Antibody Fv variants against bacterial flavodoxin

The binder, an antibody Fv, covered a largely acidic surface of bacterial flavodoxin, made up of a glutamate-rich loop and neighbouring helices. Nothing was tested in an assay: all structures and effects on binding were a model's predictions.

Target: MIGVIYWSGTGNTQAMAEAIGKGIADAGQEVVVKSVSEISADEAAAFDKLALGCADMGAEQLEEMEFQPFYEALEPKLSGKKVILFGSYGWGGTWLEEWADHVRAAGGEIVADNLPVFGAPDDAALADCEGCGKTLAGA

Starting design: VH: EVTLKESGPALVKPTQTLTLTCTFSGFFSGISIIGVGWIRQPPGKALEWLANILGSDKKYYNPSLKNRLTISKDTSKNQVVLTMTNMDPVDTATYYCARKKLFTLAVWGQGTMVTVSS VL: DIQMTQSPSSLSASVGDRVTITCLASEDIFRRLAWYQQKPGKAPKLLIYAAIVLKSGVPSRFSGSGSGTDYTLTISSLQPEDFATYYCQQSGSDPYTFGGGTKVEIK

Numbering is sequential along each chain and follows no antibody scheme. Binder residues are marked heavy-chain or light-chain, and all other numbered residues are the target's.

The first design combined heavy-chain L54H with light-chain R32K. The leucine had rested against target E64, while the arginine had formed a salt bridge with E75 and a hydrogen bond to the E72 backbone. Predicted binding was weaker, and the starting design remained the current lead. The variant could not be placed reliably on the target, so its contacts offered no explanation.

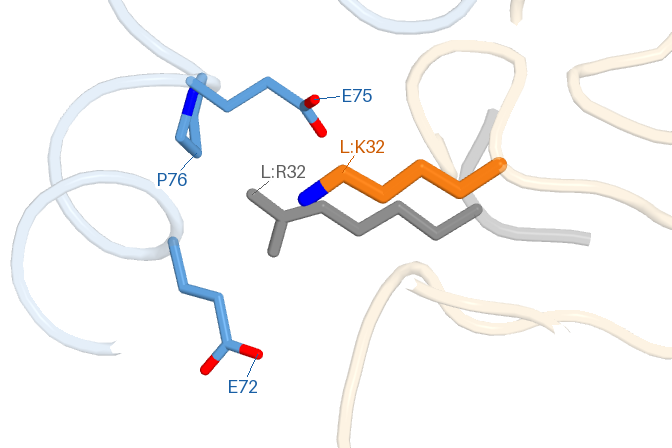
Light-chain R32K is shown with the old side chain in gray, the new one in orange and target E72, E75 and P76 in blue. Each close-up shows one of several predicted models, with close polar atoms joined by dashes; only those that persist from model to model count as bonds in the text.

Heavy-chain G35V added a side chain where glycine had only grazed target Q61 and E64. It brought a predicted gain and became the current lead. The valine packed against Q61, probably filling space left empty beside the loop.

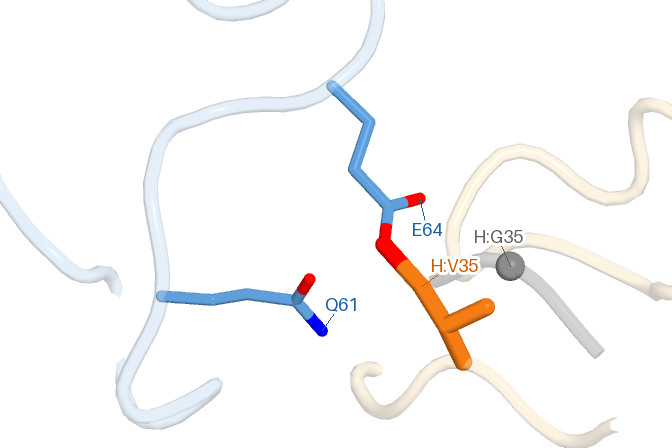
Heavy-chain G35V is shown with target Q61 and E64.

Heavy-chain I34G and light-chain G92R together replaced residues that had made no lasting target contact. The predicted gain was large, and both were carried forward. The arginine formed a salt bridge with target E72 and hydrogen-bonded to its backbone. The glycine only brushed A59, but nearby heavy-chain I31 now touched W91 and heavy-chain S32 bonded to G58, backbone to backbone. Charge pairing, a resettled heavy-chain loop or both may have been responsible.

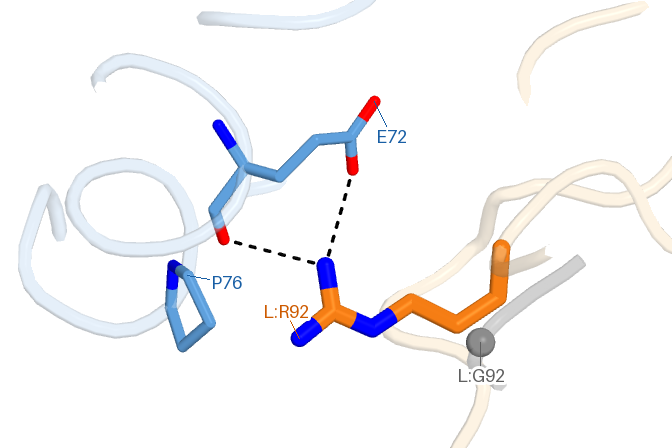
Light-chain G92R is shown with target E72 and P76.

The next design paired light-chain R31N and light-chain Y49D. The arginine had touched target A105, and the framework tyrosine had lain against E98 and D101, hydrogen-bonding to the latter. This was a far poorer predicted binder than the current lead. The aspartate bonded to H102, while the asparagine held no steady contact. A negative charge near E98 and D101 was plausibly unfavorable, though neither replacement was tested alone.

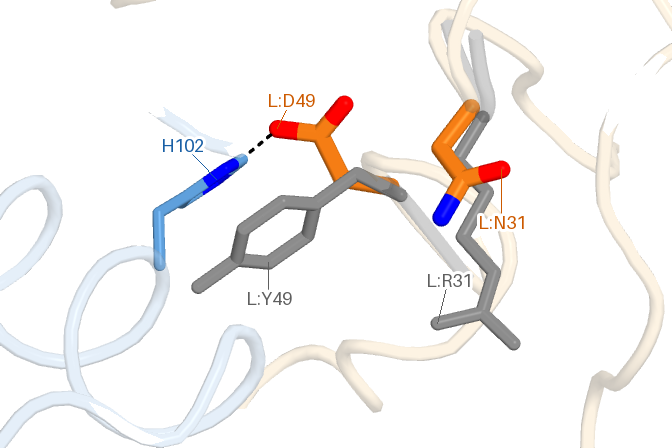
Light-chain Y49D and R31N are shown with target H102, with the old binder laid onto the new pose.

Heavy-chain K101L replaced a CDR-H3 lysine that had formed salt bridges with target E60 and E98, hydrogen-bonded to T94 and leaned on W95. It was predicted to diminish binding sharply. Leucine still touched both glutamates but could not pair with their charges, the likely cause of the loss.

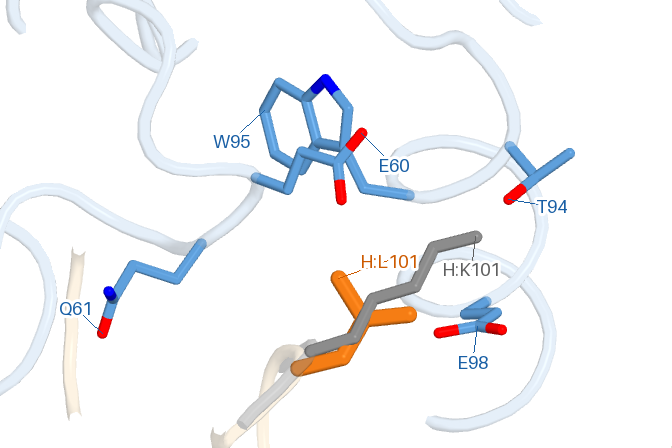
Heavy-chain K101L is shown with target E60, T94, W95 and E98.

Heavy-chain L102Y enlarged a residue that had nestled among target L62, W95, E98 and W99, with its backbone bonded to that of E60. A large predicted loss followed. Tyrosine kept that bond and added one to the W95 backbone, but no longer packed against L62 or W99. This mostly hydrophobic site apparently suited the smaller, nonpolar leucine better.

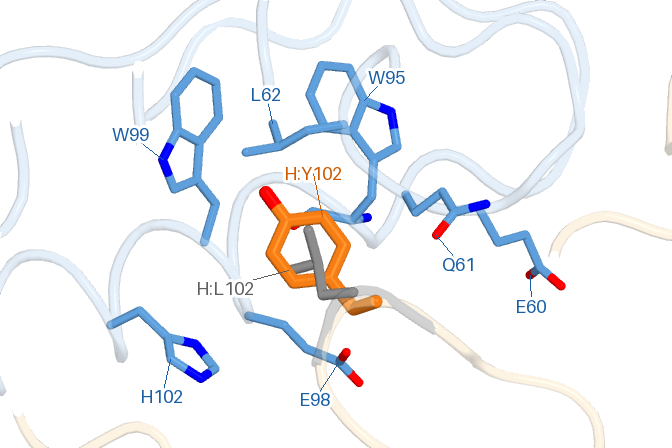
Heavy-chain L102Y is shown with target E60, L62, W95, E98 and W99.

Light-chain R32Q removed a charge that had paired with target E72 and E75. Predicted binding was much weaker. Glutamine hydrogen-bonded to E75, but the salt bridges were gone, as was that between light-chain R92 and target E72. A neutral side chain seemed a poor substitute beside these clustered acids.

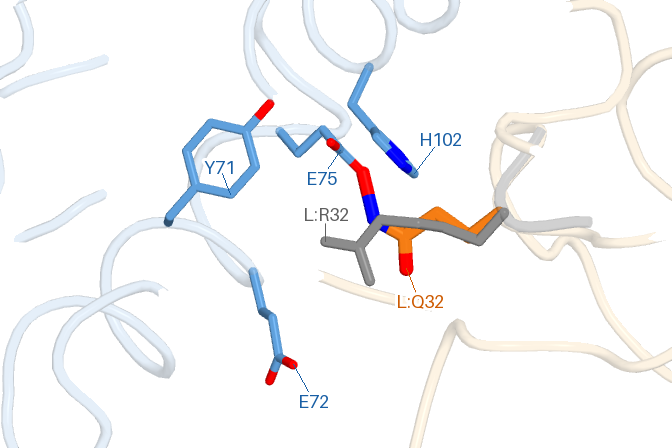
Light-chain R32Q is shown with target Y71, E72, E75 and H102.

Light-chain R31L changed the arginine resting on target A105. The replacement was predicted to be highly damaging. Leucine also rested on A105, so the local contact did not explain the result. Light-chain R92 lost its salt bridge with target E72, suggesting an indirect effect.

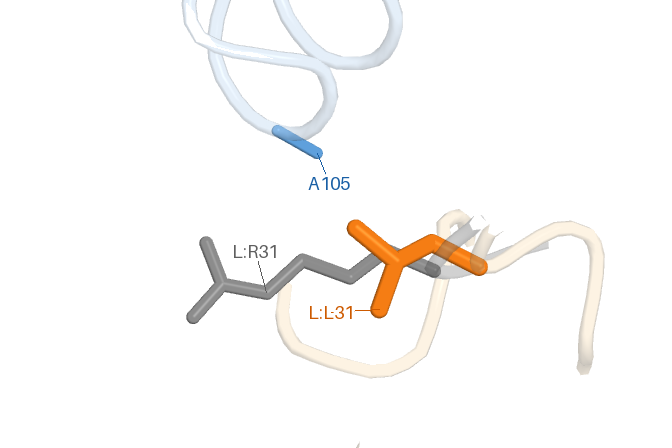
Light-chain R31L is shown with target A105.

Light-chain F30W put a larger ring where phenylalanine had packed against target P76. Predicted binding was far weaker than for the current lead. Tryptophan still met P76, but light-chain R92 lost its salt bridge and hydrogen bond to target E72, perhaps displaced by the extra bulk.

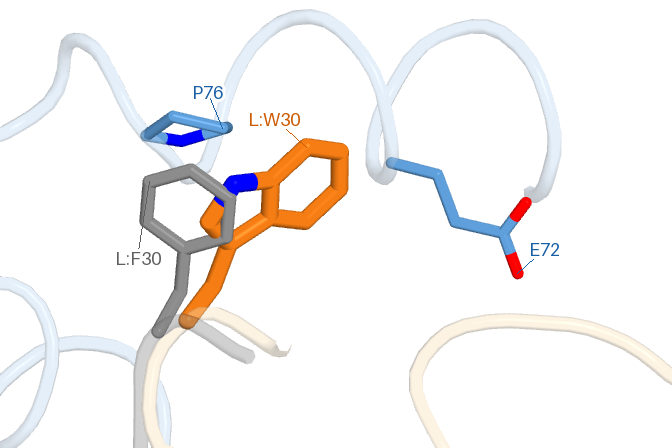
Light-chain F30W is shown with target E72 and P76.

Light-chain F30L exchanged the same phenylalanine on target P76 for a smaller side chain. It was predicted to be tolerated, with binding about unchanged, and the current lead stayed as it was. Leucine kept the P76 contact, and light-chain R92 gained a salt bridge with target E75. Covering the proline apparently did not require an aromatic ring.

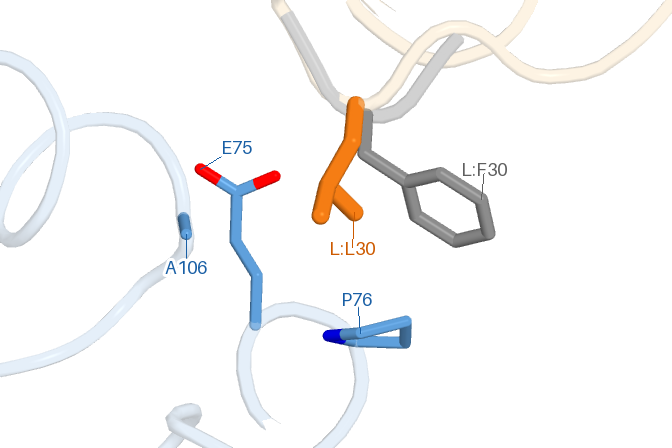
Light-chain F30L is shown with target E75, P76 and A106.

Heavy-chain K100R replaced a lysine that had packed against target Q61 and shared a backbone hydrogen bond with it. This was predicted to boost binding, and the design became the current lead. Arginine kept those contacts, and heavy-chain L102 gained a backbone hydrogen bond with target Q61. Since the charge was unchanged, better seating of CDR-H3 was a plausible reason.

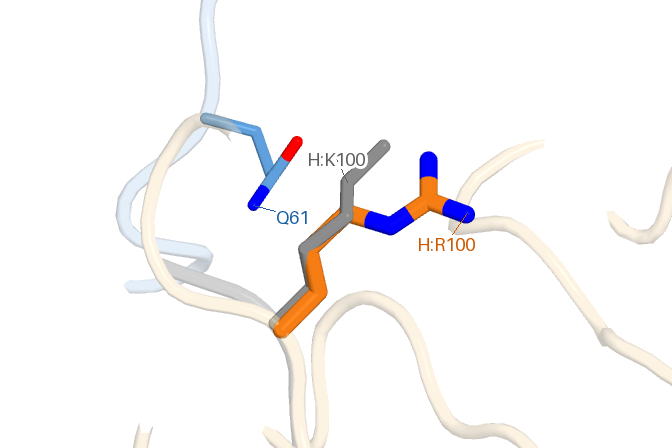
Heavy-chain K100R is shown with target Q61.

Heavy-chain V35A was then combined with heavy-chain R99K. The valine had touched target Q61, and the arginine had bonded to the G58 backbone and paired with E60. The result was a predicted loss. Alanine made a backbone hydrogen bond with Q61, while lysine bonded to the A59 backbone and made no salt bridge with E60. Either reduced packing or lost charge pairing could have mattered.

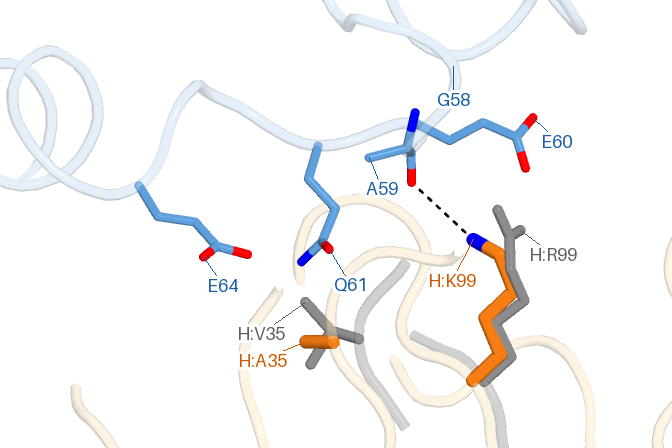
Heavy-chain R99K and V35A are shown with target G58, A59, E60 and Q61.

Light-chain F30W was tried again on the current lead, whose phenylalanine still lay on target P76. It produced a large predicted loss. Tryptophan retained P76, but the hydrogen bond from light-chain R92 to target E72 again disappeared, and CDR-H3 lost packing against L62. This too was consistent with crowding.

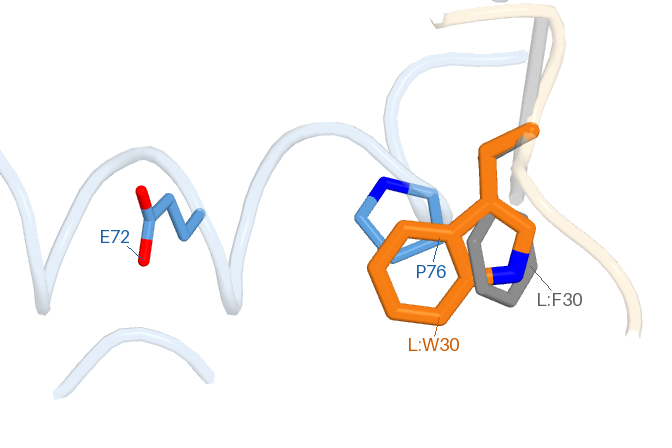
Light-chain F30W is shown with target E72 and P76.

Heavy-chain G30Q and heavy-chain F103Q came together. The glycine had skimmed target M57, G58, G90 and W91, whereas the phenylalanine had packed against L62, Y71 and H102. The design was a poorer predicted binder. Heavy-chain Q30 found no steady partner, and heavy-chain Q103 hydrogen-bonded to target H102 but left L62 and Y71. Lost hydrophobic packing was a likely contributor, although the replacements were not separated.

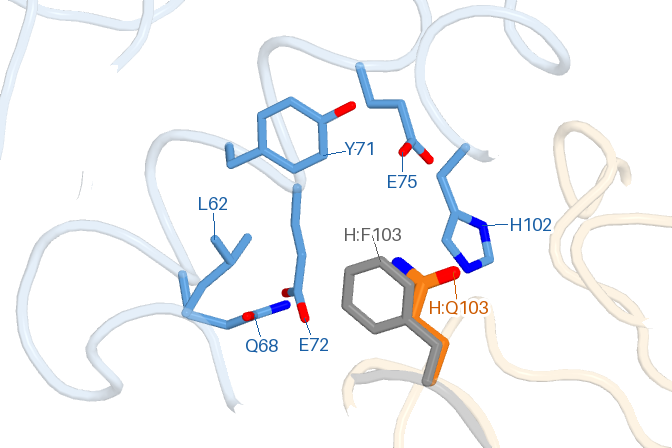
Heavy-chain F103Q is shown with target L62, Y71 and H102.

Light-chain R31L was also repeated on the current lead, where the arginine both touched target A105 and hydrogen-bonded to its backbone. Predicted binding was weaker. Leucine preserved the packing without the hydrogen bond, and light-chain R92 again lost its salt bridge with target E72. The cost may therefore have been partly indirect.

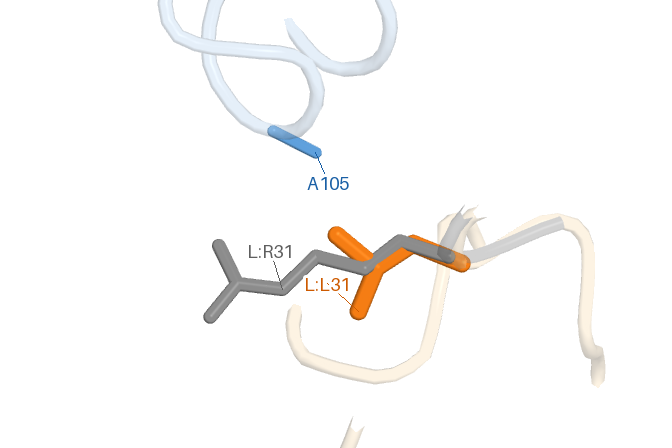
Light-chain R31L is shown with target A105.

Another design joined light-chain Y49L and light-chain R92Q. The tyrosine had contacted target E98 and hydrogen-bonded to D101, and the arginine had held E72 by side chain and backbone. The pair was predicted to diminish binding. Leucine merely packed against D101, and glutamine had no lasting contact. Lost polar interactions at either site could have accounted for this.

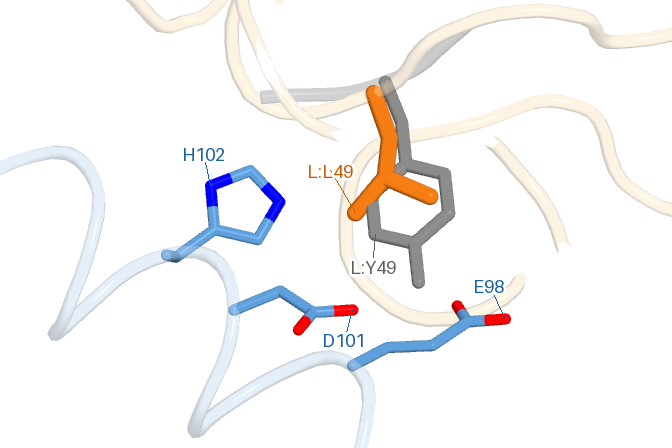
Light-chain Y49L is shown with target E98, D101 and H102.

Heavy-chain G34L and light-chain R31V replaced the glycine that had grazed target A59 and the arginine bonded to the A105 backbone. They were predicted to be severely damaging. Valine kept only the packing on A105, and leucine scarcely reached G58 and A59. Heavy-chain S32 and heavy-chain R99 lost their hydrogen bonds to target G58, suggesting that the leucine had shifted its loop, though the valine may also have contributed.

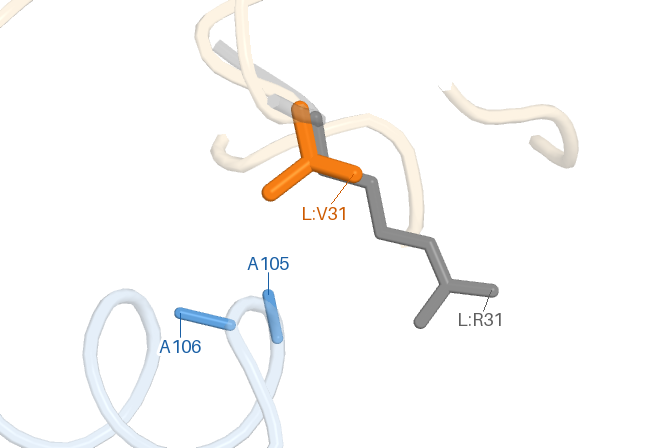
Light-chain R31V is shown with target A105 and A106.

The best design overall carried heavy-chain I34G, G35V and K100R with light-chain G92R. It was a far better predicted binder than the start, and its interface was modelled with confidence.

Final design: VH: EVTLKESGPALVKPTQTLTLTCTFSGFFSGISIGVVGWIRQPPGKALEWLANILGSDKKYYNPSLKNRLTISKDTSKNQVVLTMTNMDPVDTATYYCARRKLFTLAVWGQGTMVTVSS VL: DIQMTQSPSSLSASVGDRVTITCLASEDIFRRLAWYQQKPGKAPKLLIYAAIVLKSGVPSRFSGSGSGTDYTLTISSLQPEDFATYYCQQSRSDPYTFGGGTKVEIK

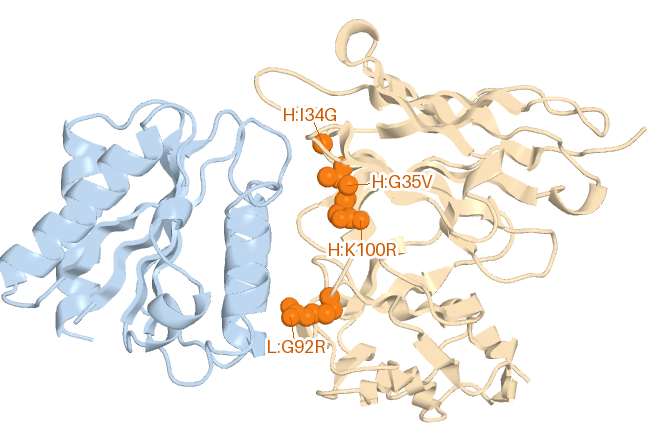
The whole final complex is shown with the target in pale blue, the binder in pale orange and side chains that differ from the start as orange spheres.

Overall, the predictions favored positive charge facing the target's glutamates: heavy-chain R99 at E60, heavy-chain K101 at E60 and E98, light-chain R32 at E72 and E75, and light-chain R92 at E72. They favored hydrophobic side chains between the helices, with heavy-chain L102 against target L62, W95 and W99, and heavy-chain F103 against L62, Y71 and H102. Along the target loop from G58 to Q61, the preferred combination was heavy-chain G34, V35 and R100, accompanied by backbone hydrogen bonding. Light-chain R31 at target A105 and light-chain Y49 at D101 were best left as hydrogen-bond donors, while light-chain position 30 accepted phenylalanine or leucine over target P76. Preferences drawn only from paired replacements were less certain. The predictions argued against neutralizing the interface's basic residues, placing an acid near target E98 and D101, or adding bulk at heavy-chain position 102 or light-chain position 30.